Side-chain swaps in an antibody against a Rhizobium Rap1a/Tai family immunity protein

The target was a Rap1a/Tai family immunity protein from Rhizobium, or possibly one domain of it: MKWLGLLVLTSLFPATACAFTGAELIQADKSFATGYVFGVVEYQTGVLDNDDPDFMKVRNCVINARMTAGTFYDVSVQYFRTHPKALTEPAFGGIIKAMKDMCQ

The starting binder was an antibody Fv with a heavy chain (HC) and a light chain (LC): VH: EVQLVQSGAEVKKPGESLKISCKGSGYTFKVVIIGWVRQMPGKGLEWMGIILLNYSIIRYSPSFQGQVTISADKSITTAYLQWSSLKASDTAMYYCARLSGDNYQDFYHWGQGTLVTVSS VL: DIVMTQTPLSSPVTLGQPASISCRSSQSLRYYLGRNRLYWLQQRPGQPPRLLIYEASNRASGVPDRFSGSGAGTDFTLKISRVEAEDVGVYYCMQIYDDPPTFGGGTKVEIK

This is the structural model for those sequences.
Amino acid sequence: MKWLGLLVLTSLFPATACAFTGAELIQADKSFATGYVFGVVEYQTGVLDNDDPDFMKVRNCVINARMTAGTFYDVSVQYFRTHPKALTEPAFGGIIKAMKDMCQ
Amino acid sequence: EVQLVQSGAEVKKPGESLKISCKGSGYTFKVVIIGWVRQMPGKGLEWMGIILLNYSIIRYSPSFQGQVTISADKSITTAYLQWSSLKASDTAMYYCARLSGDNYQDFYHWGQGTLVTVSS
Amino acid sequence: DIVMTQTPLSSPVTLGQPASISCRSSQSLRYYLGRNRLYWLQQRPGQPPRLLIYEASNRASGVPDRFSGSGAGTDFTLKISRVEAEDVGVYYCMQIYDDPPTFGGGTKVEIK
Repeated sequence: MKWLGLLVLTSLFPATACAFTGAELIQADKSFATGYVFGVVEYQTGVLDNDDPDFMKVRNCVINARMTAGTFYDVSVQYFRTHPKALTEPAFGGIIKAMKDMCQ
Repeated sequence: EVQLVQSGAEVKKPGESLKISCKGSGYTFKVVIIGWVRQMPGKGLEWMGIILLNYSIIRYSPSFQGQVTISADKSITTAYLQWSSLKASDTAMYYCARLSGDNYQDFYHWGQGTLVTVSS
Repeated sequence: DIVMTQTPLSSPVTLGQPASISCRSSQSLRYYLGRNRLYWLQQRPGQPPRLLIYEASNRASGVPDRFSGSGAGTDFTLKISRVEAEDVGVYYCMQIYDDPPTFGGGTKVEIK
């Protein structure tokens, strides 16, 4: 009977896997975080056939801004610092919102 | 149409401060990125840094980090380059350039240049 | 820093003959949408630089079609099919792929 009381139940509950958050992005190694931001920007600009006019407006603005990955990172960090709710949300969503805010 | 007009030539002595300007007009694209470029006498072009005007986000080239200050006044669409203490080695032509725009006539437009001469 | 290596340093050319300028980057300049963040500038004597070619192969507005750019990744070429007197000056390649932006060393085109 002792062996039935030693079941490790913590392995049966997946950790609540959250997407990489805005807070984690700001605290991450800058080189890694800059690469992450660039990847989100590449996704945002690579979606070509979208009927949503708001999405396409931001996409075209981001393409025409012609910023480096480092500048996209700095814009994103400034957005997170001025929008505390974004710190607890997925980082990629906050980066997309930062691009929308820049292009408004 | 985009125009970048720079402040006039400067003759200075070592140790003096200086602030030169680059005023833009005709901006139609919301994102405004201005860069500063140095050209020493008889030499090539060197990027000094860039500024994103709306955010006052500044990125310096490493050899210019701590050597100059880039700033802007968004209200008059003007970027600045300044030295707290000039050296003779700062003698050069300084250009500003716009690095953003949804019209290819609107991006990579260059100012006319500002000649800075620093001599004792 | 991305190092831009430009050759030749000087290109004396007979009027009406072609010129070719090479630019090599220390890493790929391929950016989102497959675009190469490589630019060619012309600086005529006593003038500010002007844009000739953007994103490796596209002529800027008002640039004659005797100017052409080609290449991708790390290797890029500017060609002038028939050099004219007004083409005298220094040509620079430039990257804005990563910080800091950087220039090649320049190529002086002159009439011999």

The site was mostly helical, with a loop at target R66, M67 and T68 where both antibody chains met. The LC covered a patch around target F38, E42 and I63, while the HC reached target A65, D74, V75 and M102. Antibody residues carry an HC or LC label here, and numbering is sequential along each chain. All structures and binding effects described were computed, not measured. Each variant was built on and compared with the best design so far, called the template.

The first variant carried HC I57→Y, and the modelled interface deteriorated sharply. In the template, this CDR-H2 isoleucine rested against target D74 and V75. The variant could not be placed reliably, so its contacts were unknown, but a long aromatic side chain may have been too large for a spot that suited a compact, branched one.

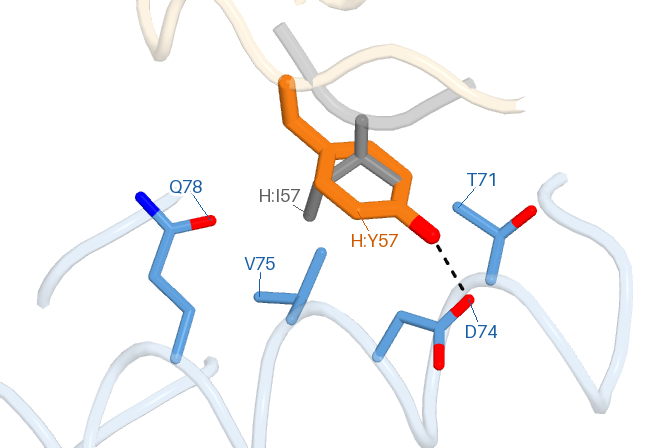
HC I57→Y beside target D74 and V75, with the old side chain in gray, the new one in orange and target residues in blue. Throughout, dashed lines are the polar contacts of just the one model drawn; the text goes by what most predictions agree on, which may be fewer bonds.

Together, HC F29→T, HC L99→V and LC D99→Y were predicted to diminish binding greatly. HC F29 had lain against target C61, N64 and A65, HC L99 had grazed target A65 and R66, and LC D99 had hydrogen-bonded to target T68. No dependable structure emerged. Replacing a small hydrogen-bonding group with a bulky ring was one plausible cause, but the three effects could not be separated.

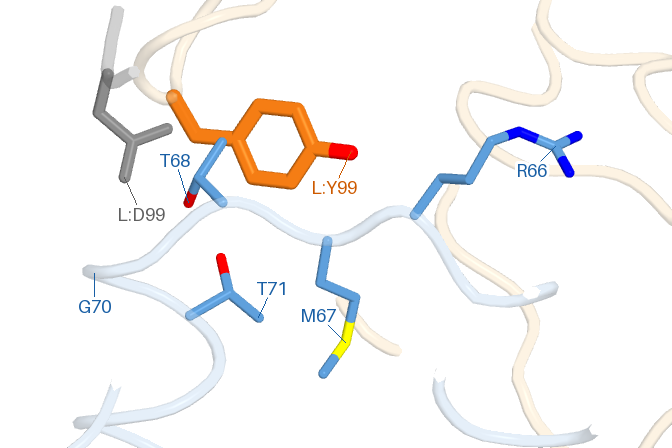
LC D99→Y near target M67, T68 and G70.

With HC S100→G and LC L33→F, the modelled interface deteriorated. The serine had touched target A65 and the leucine target I63, and the variant's binding geometry was uncertain. Glycine may have loosened CDR-H3, or phenylalanine may have crowded CDR-L1. The starting design remained the template.

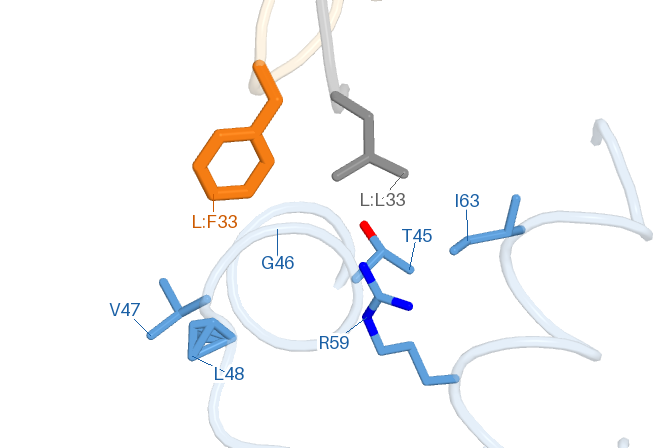
LC L33→F near target T45, G46 and I63.

The single swap LC Y32→L was predicted to boost binding. This CDR-L1 tyrosine had contacted target F38, E42, T45 and I63 and hydrogen-bonded to the backbone of target V62 and I63. Leucine gave up those bonds and settled against target F38, V41 and E42. Polar groups must shed water to enter an interface, so their hydrogen bonds do not always pay, and this patch seemed to prefer a nonpolar side chain. The variant became the template.

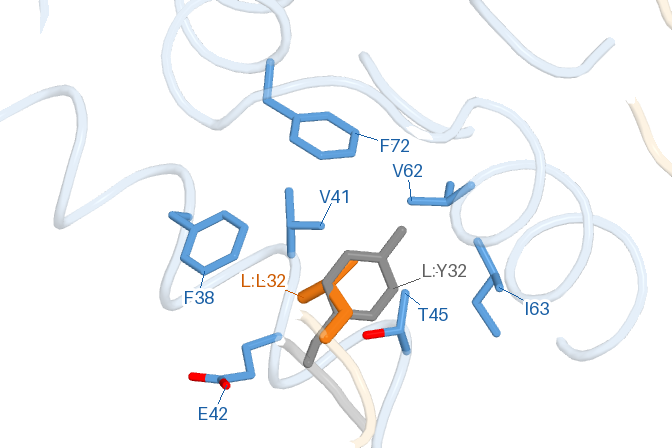
LC Y32→L among target F38, V41, E42 and I63.

Pairing HC N103→D with LC Y31→F improved the modelled interface. LC F31 kept the tyrosine's contact with target F38, lost its bond to the backbone of target M67, and reached target T68 and A69. LC R37 moved its hydrogen bond from the backbone of target R66 to that of M67, and LC E55 gained a salt bridge with target R66. HC D103 only brushed target N64, where the asparagine had made no stable contact. Neither swap could be credited alone, and both were carried forward.

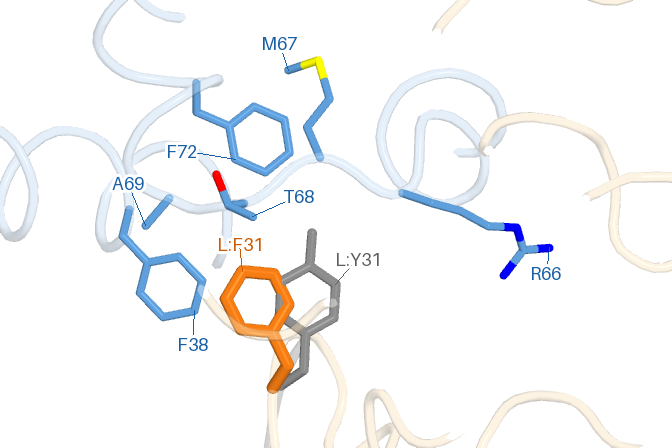
LC Y31→F with target F38, M67, T68 and A69.

LC R37→F was predicted to diminish binding severely. The arginine had lain along target R66 while bonding to the backbone of target M67. Phenylalanine, whose ring cannot donate such a bond, made no lasting contact, and the neighboring LC F31 and LC L32 lost touch with target T68 and F38, respectively. The arginine, which was retained, probably helped hold CDR-L1 in place.

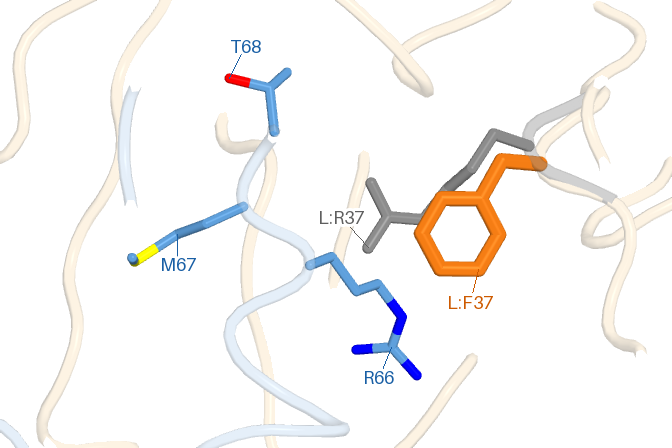
LC R37→F beside target R66, M67 and T68.

The modelled interface improved with the combination of HC Y104→D, LC N36→Q and LC P101→H. None of the replaced residues had a stable target contact in the template, although HC Y104 had engaged target R66 in the starting design. Afterward, only LC H101 came close, skimming target T68. The contacts did not explain the gain. All three swaps entered the template.

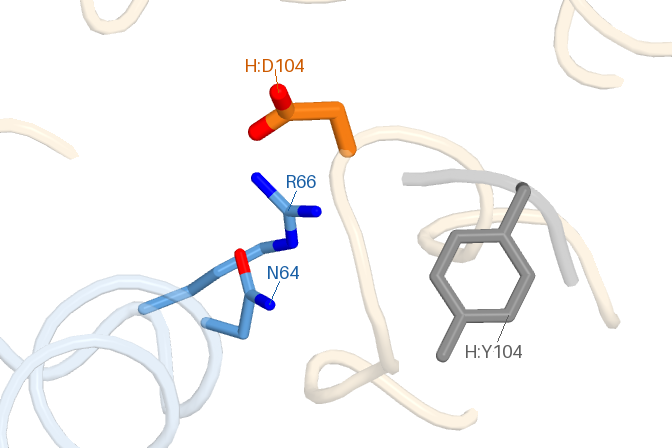
HC Y104→D near target N64 and R66, with the old binder laid onto the new pose.

A variant with HC S100→W and LC R37→I showed a steep deterioration of the modelled interface. Tryptophan extended the serine's contact with target A65 to C61 and M102, but HC F29 lost its hold on target C61, N64 and A65, suggesting that one ring had displaced the other. The isoleucine kept neither of the arginine's contacts with the target loop. Either swap could have done the damage, and both were dropped.

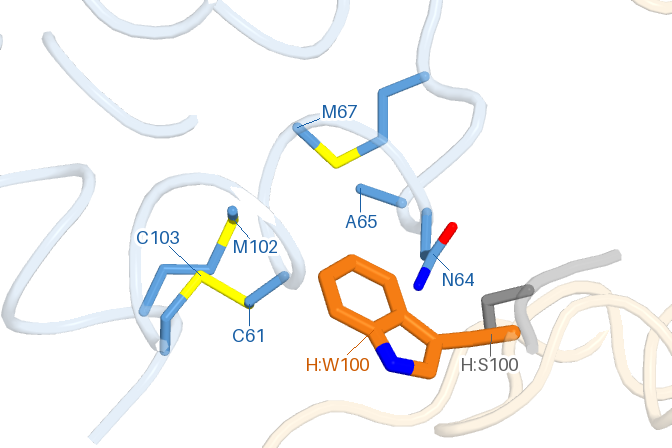
HC S100→W with target C61, A65 and M102.

The reversion LC F31→Y left predicted binding about the same. In this template, phenylalanine touched target F38, T68 and F72. Tyrosine kept the first of these and restored the bond to the backbone of target M67, apparently an even trade. This cautioned against attributing the earlier paired gain to phenylalanine alone, although LC F31 stayed in the template.

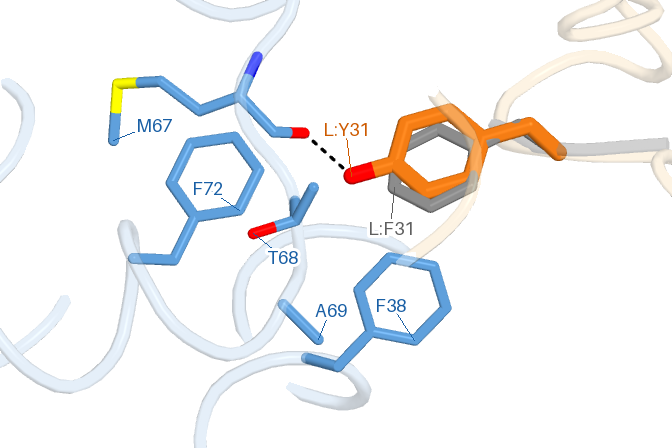
LC F31→Y among target F38, M67, T68 and F72.

HC F29→S with HC S100→N made little difference to the modelled interface. HC S29 lost the ring's contacts with target C61, N64 and A65, while HC N100 kept target A65 and added R66. Either the ring mattered less than its contacts implied or the asparagine compensated. Neither swap was kept.

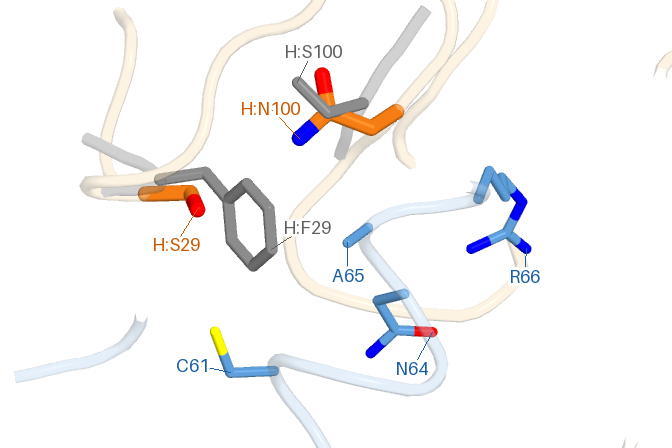
HC S100→N and HC F29→S near target C61, N64, A65 and R66.

Predicted binding held roughly steady under HC R59→T and LC F31→I. The arginine had formed a salt bridge with target D74 and a hydrogen bond to the backbone of target G70, whereas threonine merely grazed target T71. Isoleucine retained only target F38, but LC L32 gained a backbone hydrogen bond to target E42 as the CDR-L1 contacts shifted. That may have offset the losses, and salt bridges often contribute little when water competes for them. The template was unchanged.

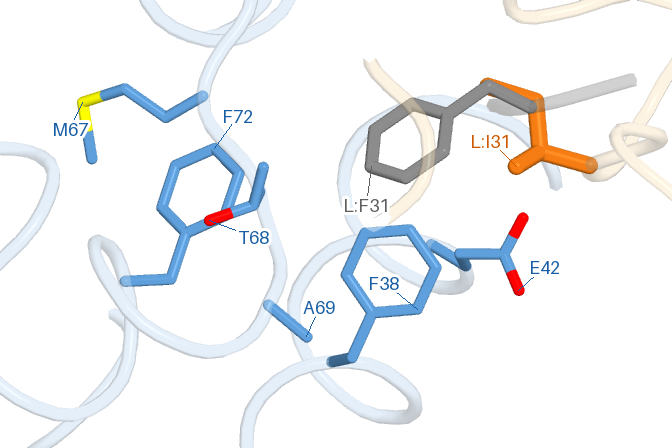
LC F31→I near target F38, E42, T68 and F72.

Combining HC V32→I, LC F31→Y and LC L32→F left the modelled interface about as good as before. HC position 32 had no stable target contact with either side chain, and LC Y31 again bonded to the backbone of target M67. LC F32 covered target F38, E42 and F72, as leucine had, along with V41. A ring thus seemed acceptable there, hinting that the original tyrosine's drawback had been its hydroxyl more than its size. These swaps were not adopted.

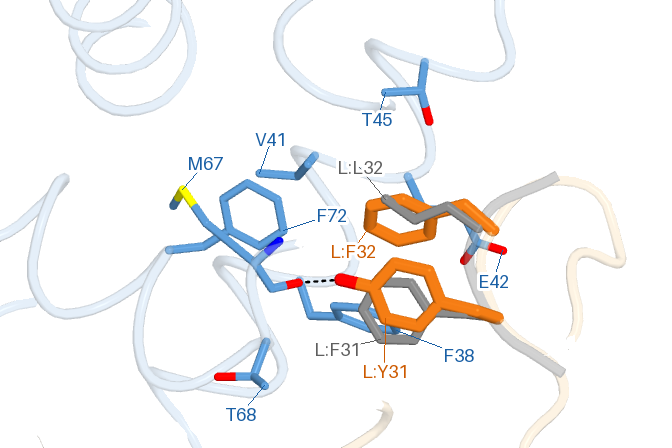
LC L32→F and LC F31→Y with target F38, V41, E42, M67 and F72.

HC I33→L and HC Y108→L were jointly predicted to boost binding. The CDR-H1 isoleucine had only skimmed target A65 and M67, while leucine packed against M67. Leucine branches farther from the backbone, which may have fitted the flexible, nonpolar methionine better. HC position 108 had no persistent target contact before or after, though an indirect effect remained possible. Both swaps joined the template.

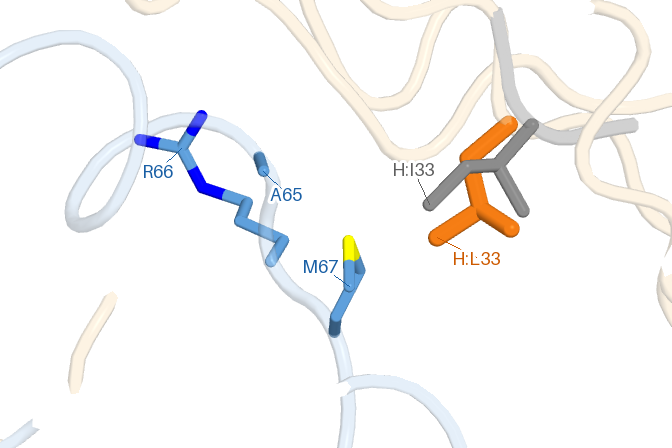
HC I33→L beside target A65, R66 and M67.

When HC S100→R was combined with LC R37→N, the modelled interface deteriorated. HC R100 gave up the serine's contact with target A65 and hardly reached target C61 and N64, while HC F29 lost all three. LC N37, probably too short, made none of the arginine's contacts with the target loop. The pattern resembled the earlier paired swaps at these positions, and the variant was set aside.

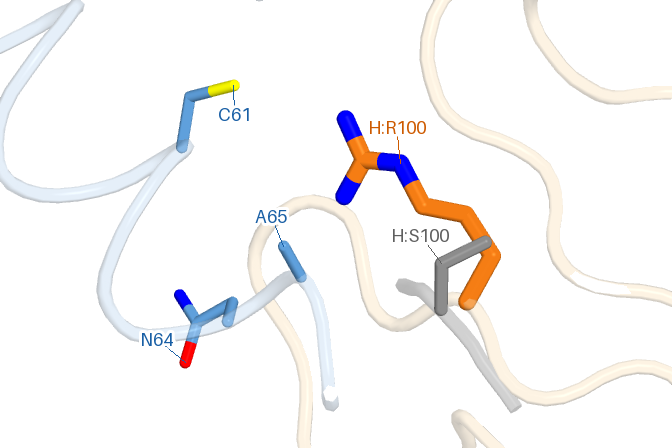
HC S100→R near target C61, N64 and A65.

HC F107→N had no clear effect on predicted binding. Both side chains lay against target R66. HC L33 and HC L99 also gained contact with that arginine, while HC F29 lost target N64 and A65, so gains and losses may have balanced. A ring did not appear essential here, but the template kept it.

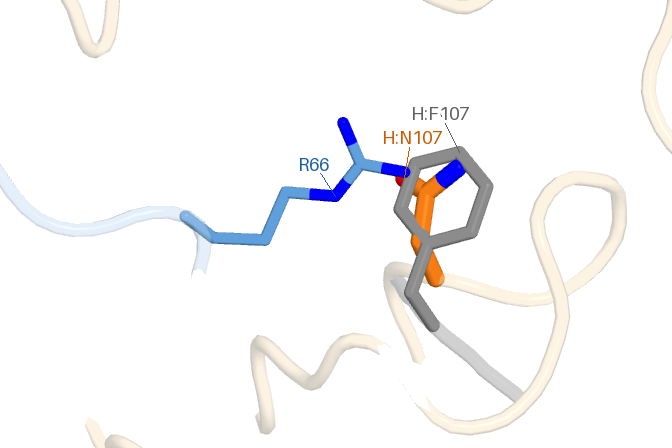
HC F107→N beside target R66.

The best design overall carried HC I33→L, N103→D, Y104→D and Y108→L, together with LC Y31→F, Y32→L, N36→Q and P101→H. Its interface was modelled with confidence and was predicted to be far better than the starting one.

Its sequence was: VH: EVQLVQSGAEVKKPGESLKISCKGSGYTFKVVLIGWVRQMPGKGLEWMGIILLNYSIIRYSPSFQGQVTISADKSITTAYLQWSSLKASDTAMYYCARLSGDDDQDFLHWGQGTLVTVSS VL: DIVMTQTPLSSPVTLGQPASISCRSSQSLRFLLGRQRLYWLQQRPGQPPRLLIYEASNRASGVPDRFSGSGAGTDFTLKISRVEAEDVGVYYCMQIYDDPHTFGGGTKVEIK

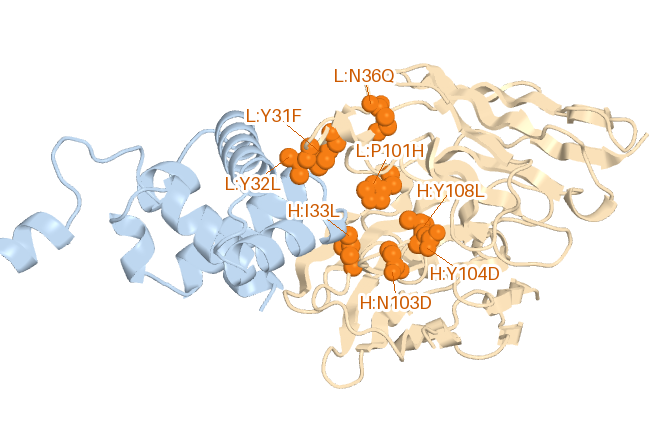
The whole final complex, with the target in pale blue, the binder in pale orange and side chains that differ from the start as orange spheres.

Against this target, the predictions favored a nonpolar side chain at LC 32, facing target F38, V41 and F72, and an arginine at LC 37 to reach the backbone of the target loop. They also preferred compact isoleucine to tyrosine at HC 57, against target D74 and V75. Single swaps supported each of these preferences, whereas leucine at HC 33, against target M67, was favored only as part of a pair. HC Y55, HC G101 and LC D99 supplied hydrogen bonds in both the starting and final models, but none was tested alone.

The predictions accepted either phenylalanine or tyrosine at LC 31, asparagine at HC 107 and, within combinations, smaller residues at HC 29 and HC 59. They argued against tyrosine at HC 57 or LC 32 and against giving up LC R37. Less certainly, they disfavored bulky residues at HC 100, beside target A65, where serine or asparagine appeared to fit.